# Fitting a minibinder to an M22 family peptidase

Our subject was a largely helical surface, greasy in the middle and edged with charged residues, on an M22 (O-sialoglycoprotein endopeptidase) family peptidase from the Terrabacteria group. A 64-residue minibinder covered it with two helices.

The target: MYTLFIDTHYTELRLALFKNNEVWDQFIKCEGKHSEIFIPLLEELLEKNCVTFDDLSGIIIINGPGSFTGVRIGVVVSKLISYCKSVPLKVISYLQALALKYDNECLVGFKDRNGMFVGRFDKDHELIGDYFYLCNQELEDYPENIIEDEEINLDMVYQYLQNKSAVEPHFVKPIYVKKIEVDND

The starting binder: MSDDEKKLKEQVKKVIEIYKIVVADDEFDDEDKKEIKKLMIDLLKLINGIDIEEIEEILEEEED

This is the structural model for those sequences.
């Protein structure tokens, strides 16, 4: 049985399959619209590995933060697969996935072109407070050290989530990060 | 009605439910909504291995 991993949160589209508790195969695309390349890429990954949707025993989705359209694509497709095939769905944010690599309480962030998405995590990798966004000017003056990162460890993500309950697809939502000076998204 | 027709109807209802969440989101422009609709239809075809033209018709009716 396989677990499907989906990450569309920003410019990179990543699909992966887990088998026997480890990364079995993955595809990464850095160009093209996620909405246009998702189905062909998923089909190619499954066909290459002789996997059908009936062989799926789990889905892991990155629910953001990131680009509005990118995150929503991943959330929508994961909900649809989970519903149609009765496949358990587990959710992790991109920032929490990054935080798994660090053993102490820390601020972890990833940059887009205008600033940085940030989260604070305890020693057990759980979010303290809310996610937030710092524009480039705010980031320059920010008083705490933020670990900038952009590479998740898929095996760590998988192992972390084995101890977590599946979520009802109905309740899976994109992470919307509040802006200090504007209305919430 | 046949088992296949019941299964298709149930899946169409869930597509409509998920799509309504997308349409209600003010952050999506019309082009994004159109792309996500197409993506959802293509995904359902892939999952079921069938062409489900009825989903396209039903989704257009719900947009009204």
């Amino acid at each position: 049985m396989y677990t499907l991993f989906i990450d569309t949160h920003y410019t990179e589209l990543r699909l992966a399959l887990f088998k026997n508790n480890e990364v079995w195969d993955q595809f990464i695309k850095c160009e093209g619209k996620h909405s246009e390349i998702f189905i062909p890429l998923l089909e190619e990954l499954l066909e290459k590995n002789c996997v059908t949707f009936d062989d799926l025993s789990g889905i892991i989705i990155i629910n953001g933060p990131g680009s509005f359209t990118g995150v929503r694509i991943g959330v929508v497709v994961s909900k649809l697969i989970s519903y149609c095939k009765s496949v358990p769905l587990k959710v992790i944010s991109y920032l929490q996935a990054l935080a798994l690599k660090y053993d102490n309480e820390c601020l972890v962030g990833f940059k887009d072109r205008n600033g940085m998405f940030v989260g604070r995590f305890d020693k057990d990798h759980e979010l303290i407070g809310d996610y937030f966004y710092l524009c480039n000017q705010e980031l320059e003056d920010y008083p705490e050290n933020i670990i900038e990162d952009e590479e998740i460890n898929l095996d760590m993500v998988y192992q972390y989530l084995q101890n977590k309950s599946a979520v009802e697809p109905h309740f899976v939502k994109p992470i919307y990060v509040k802006k200090i000076e504007v209305d919430n998204d | 009605m046949s088992d296949d027709e019941k299964k298709l109807k149930e899946q169409v209802k869930k597509v409509i439910e998920i799509y309504k969440i997308v349409v209600a989101d003010d952050e999506f422009d019309d082009e994004d909504k159109k792309e996500i609709k197409k993506l959802m239809i293509d995904l359902l075809k892939l999952i079921n291995g069938i062409d489900i033209e009825e989903i396209e018709e039903i989704l257009e009716e719900e947009e009204d």

Every structure and binding effect you will meet came from a prediction model, not a laboratory test. Each trial mutated the best binder so far, which we will call the incumbent.

## Around target Leu80 and Cys84

We began on binder helix 2 with L43M, and predicted affinity held level with the incumbent's. Leucine had nestled against target Ile39, Val77, Leu80 and Ile81. Methionine gave up Leu80 but reached Phe38 and Leu42, apparently an even trade between hydrophobic contacts.

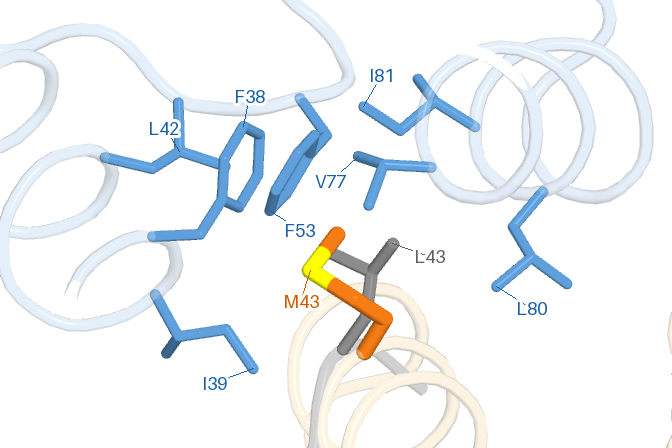
L43M among target Phe38, Ile39, Val77 and Leu80, with the old side chain gray, the new one orange and target residues blue. In every panel, a dashed line is a polar contact in that particular model; the description keeps to bonds found in a majority of the models.

Introduced into helix 1, K14L produced no net change in modelled binding. Lysine and leucine both leaned on target Tyr83, so lysine's carbon chain may already have supplied what that ring needed.

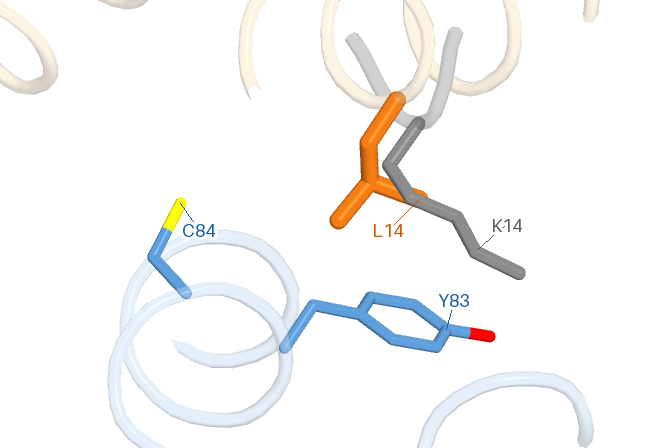
K14L beside target Tyr83 and Cys84.

With L44V in place, the binder was predicted to match the incumbent. On helix 2, leucine had only grazed target Leu80 and Cys84. Valine settled against Leu80, but we kept the original.

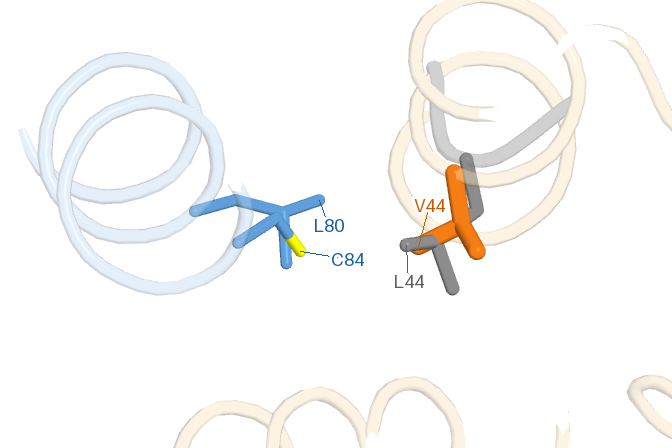
L44V near target Leu80 and Cys84.

Computed affinity fell after Q11M, on helix 1. Both side chains touched target Cys84, so the local contacts explained little. Farther away, binder Asp25 lost its hydrogen bond to target Tyr176, but that had also happened harmlessly with K14L.

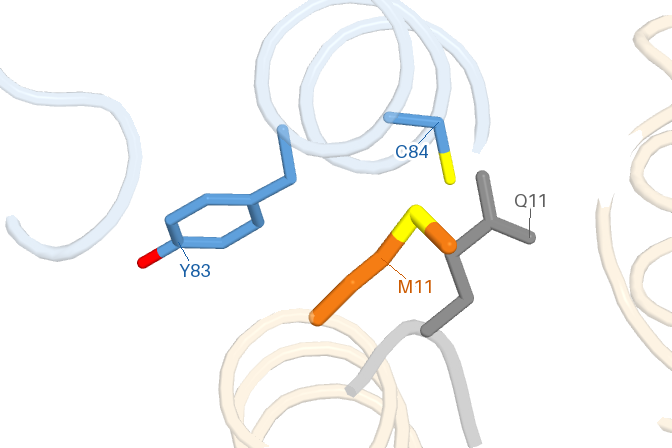
Q11M next to target Tyr83 and Cys84.

## The flanks and middle of the patch

Together, I18N and L46I produced a loss in predicted binding. On helix 1, asparagine kept isoleucine's contact with target Lys79, added Tyr83 and hydrogen-bonded to His170. On helix 2, Ile46 kept target Glu43 and Phe53 and added Ile39. Extra contacts were no guarantee, and we could not single out either mutation.

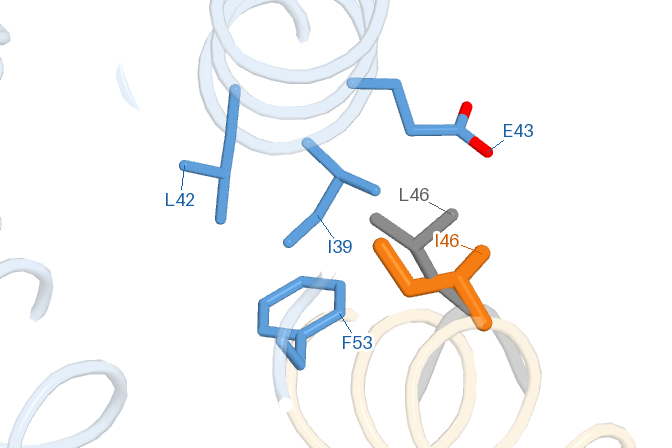
L46I with target Ile39, Leu42, Glu43 and Phe53.

Carrying L43Q, the binder appeared in the model to fall far short of the incumbent, and could no longer be placed reliably. Glutamine is about the size of the tolerated methionine, so the likely trouble was burying a polar amide among target Ile39, Val77 and Ile81.

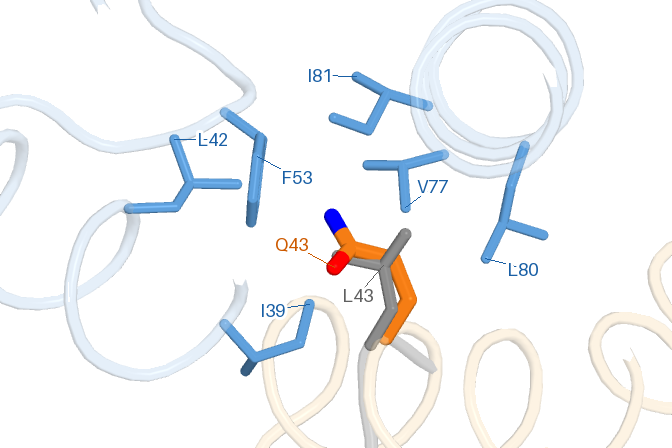
L43Q and target Ile39, Val77, Leu80 and Ile81.

Predicted affinity dropped sharply following E10S with L39E, leaving no trustworthy bound arrangement. Glu10, on helix 1, had no lasting hold on the target, whereas Leu39, on helix 2, had rested against target Phe38, Ile39 and Val77. A buried charge was the natural suspect, though the pairing left that unproven.

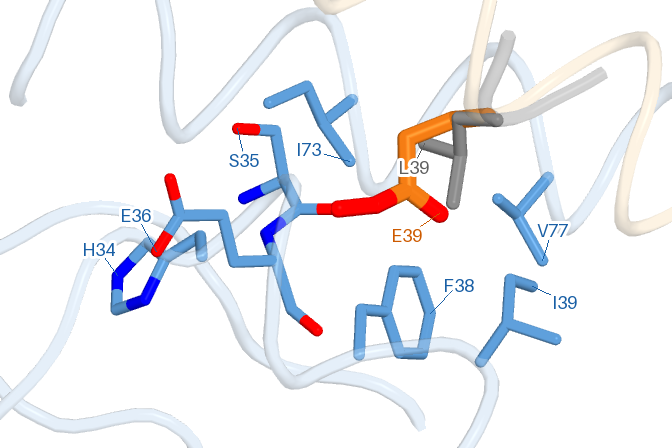
L39E facing target Phe38, Ile39 and Val77.

Introduced alone, L39A produced a large loss in computed binding, again without a dependable docked structure. Alanine brings no charge, so this position seemed to need leucine's hydrophobic bulk.

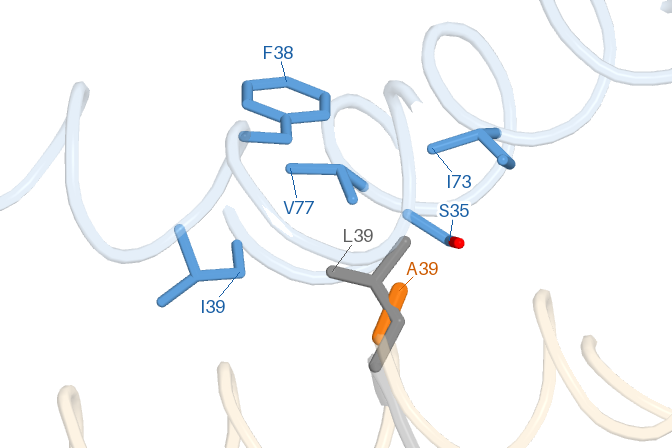
L39A amid target Phe38, Ile39, Ile73 and Val77.

## Toward target Phe53 and Arg72

With I47M on helix 2, the binder was predicted to outbind the incumbent, and replaced it. Methionine met the same target residues as isoleucine: Phe53, Ile81, Cys84 and Lys85. Its flexible chain perhaps fitted them better. Binder Glu17 also gained a hydrogen bond to target Tyr83.

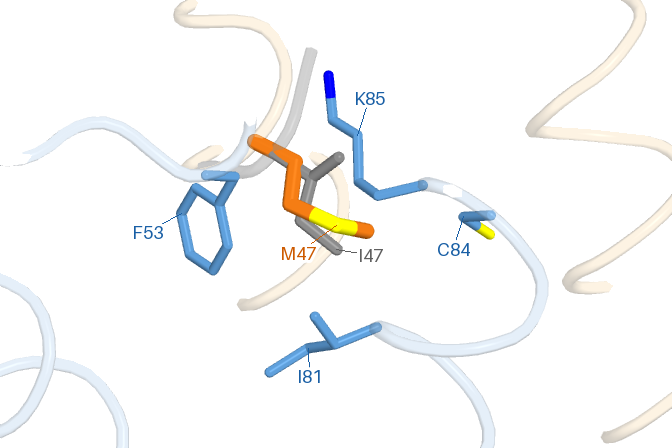
I47M against target Phe53, Ile81, Cys84 and Lys85.

Modelled affinity rose again after D32E, also on helix 2, and we carried it forward. Aspartate in the incumbent already formed a salt bridge with target Arg72, and glutamate preserved it. The extra reach may have eased the geometry, though the contacts showed no difference.

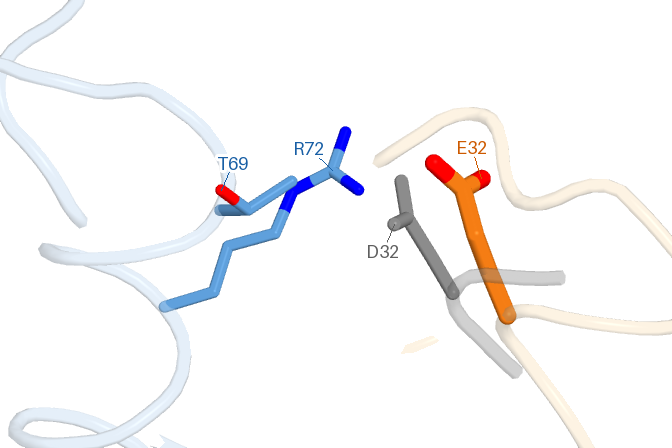
D32E near target Thr69 and Arg72.

## Along target Pro169 to Tyr176

Introduced into helix 1, I18F and D26L produced a gain in predicted binding, and both stayed. Phenylalanine kept the contacts Ile18 now had with target Lys79, Leu80, Tyr83 and His170, and extended to Pro169. Leu26 abandoned aspartate's hydrogen bond to target Tyr176, lay against Arg72 and Pro174, and hydrogen-bonded to Arg72 through backbone. Broader nonpolar coverage plausibly helped, but the credit belonged to the pair.

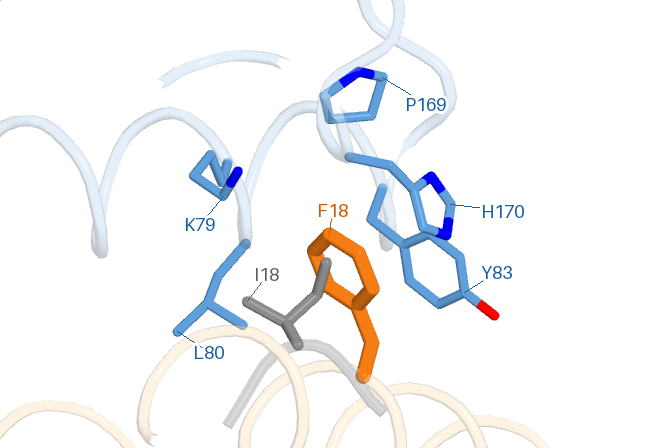
I18F with target Lys79, Leu80, Tyr83, Pro169 and His170.

With D25Y on that same helix, the binder was expected to underperform the incumbent. Aspartate by then had no steady partner, while tyrosine touched target Lys173. Perhaps an acid suited the neighborhood of that lysine better, but the contacts did not explain the loss.

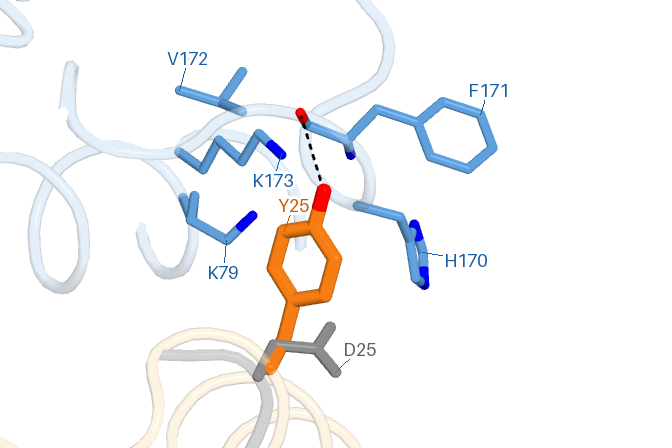
D25Y beside target His170, Phe171 and Lys173.

## Polar positions around the rim

Predicted affinity was maintained following E35D, on helix 2. Either acid formed a salt bridge with target Lys33, suggesting that length mattered little here. Glutamate stayed.

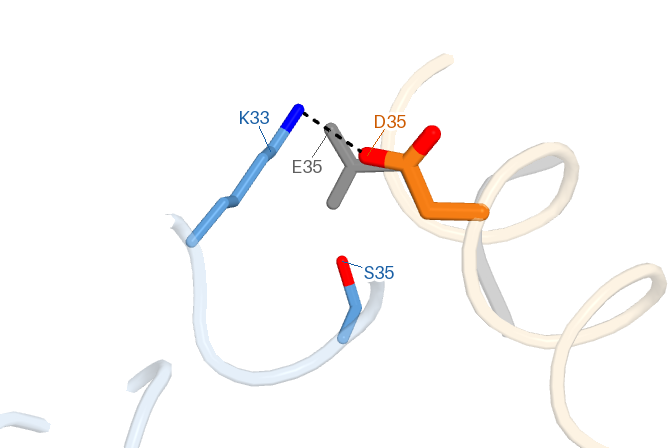
E35D near target Lys33 and Ser35.

Introduced into helix 2, I36H and D42Q produced a gain in computed binding and gave us a new incumbent. Histidine pressed against target Ile73 and Val76, which isoleucine had only brushed. Glutamine kept aspartate's contact with target Ile39 while removing a charge beside it. Binder Asp25 also gained a salt bridge to target Lys173. Any of these could have contributed.

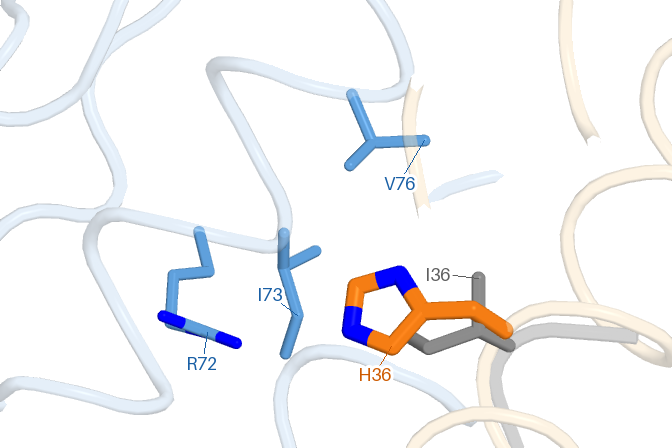
I36H facing target Arg72, Ile73 and Val76.

With I21R and D25Y on helix 1, the binder appeared in the model to match the incumbent, so neither was kept. Arginine skimmed target Tyr83 and His170, where isoleucine had made no stable contact. Tyrosine exchanged the Lys173 salt bridge for contact with target Phe171 and Lys173. Because the incumbent had changed since the earlier D25Y trial, we could not say that arginine had compensated.

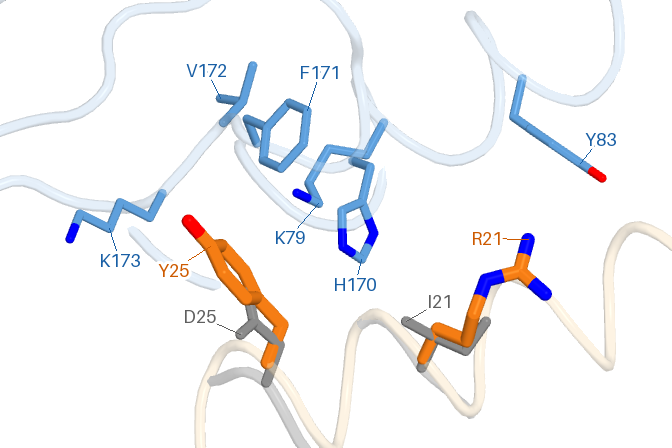
I21R and D25Y near target Tyr83, His170, Phe171 and Lys173.

## The whole interface

The best design combined I18F, D26L, D32E, I36H, D42Q and I47M. It was predicted to bind far better than the starting binder, with a confidently modelled interface.

Its sequence: MSDDEKKLKEQVKKVIEFYKIVVADLEFDDEEKKEHKKLMIQLLKLMNGIDIEEIEEILEEEED

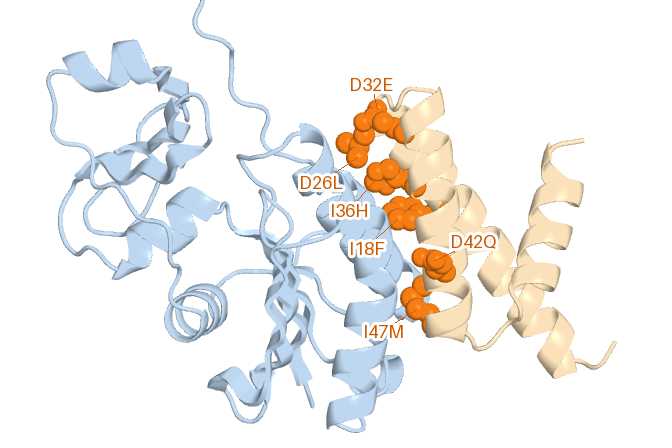
The final complex, with the target pale blue, the binder pale orange and side chains that differ from the start as orange spheres.

So what did this target want? Above all, the predictions favored substantial hydrophobic side chains at binder positions 39 and 43, over target Ile39 and Val77: leucine at 39, and leucine or methionine at 43. They also favored methionine at 47, against target Phe53 and Ile81, and glutamate at 32, opposite target Arg72. Binder Phe18 with Leu26, and His36 with Gln42, earned support only as pairs.

At the edges, the models favored keeping glutamine at binder position 11, accepted either acid at 35, and gave no reason to put tyrosine at 25. Their strongest warning was against shrinking the hydrophobic core or making it polar.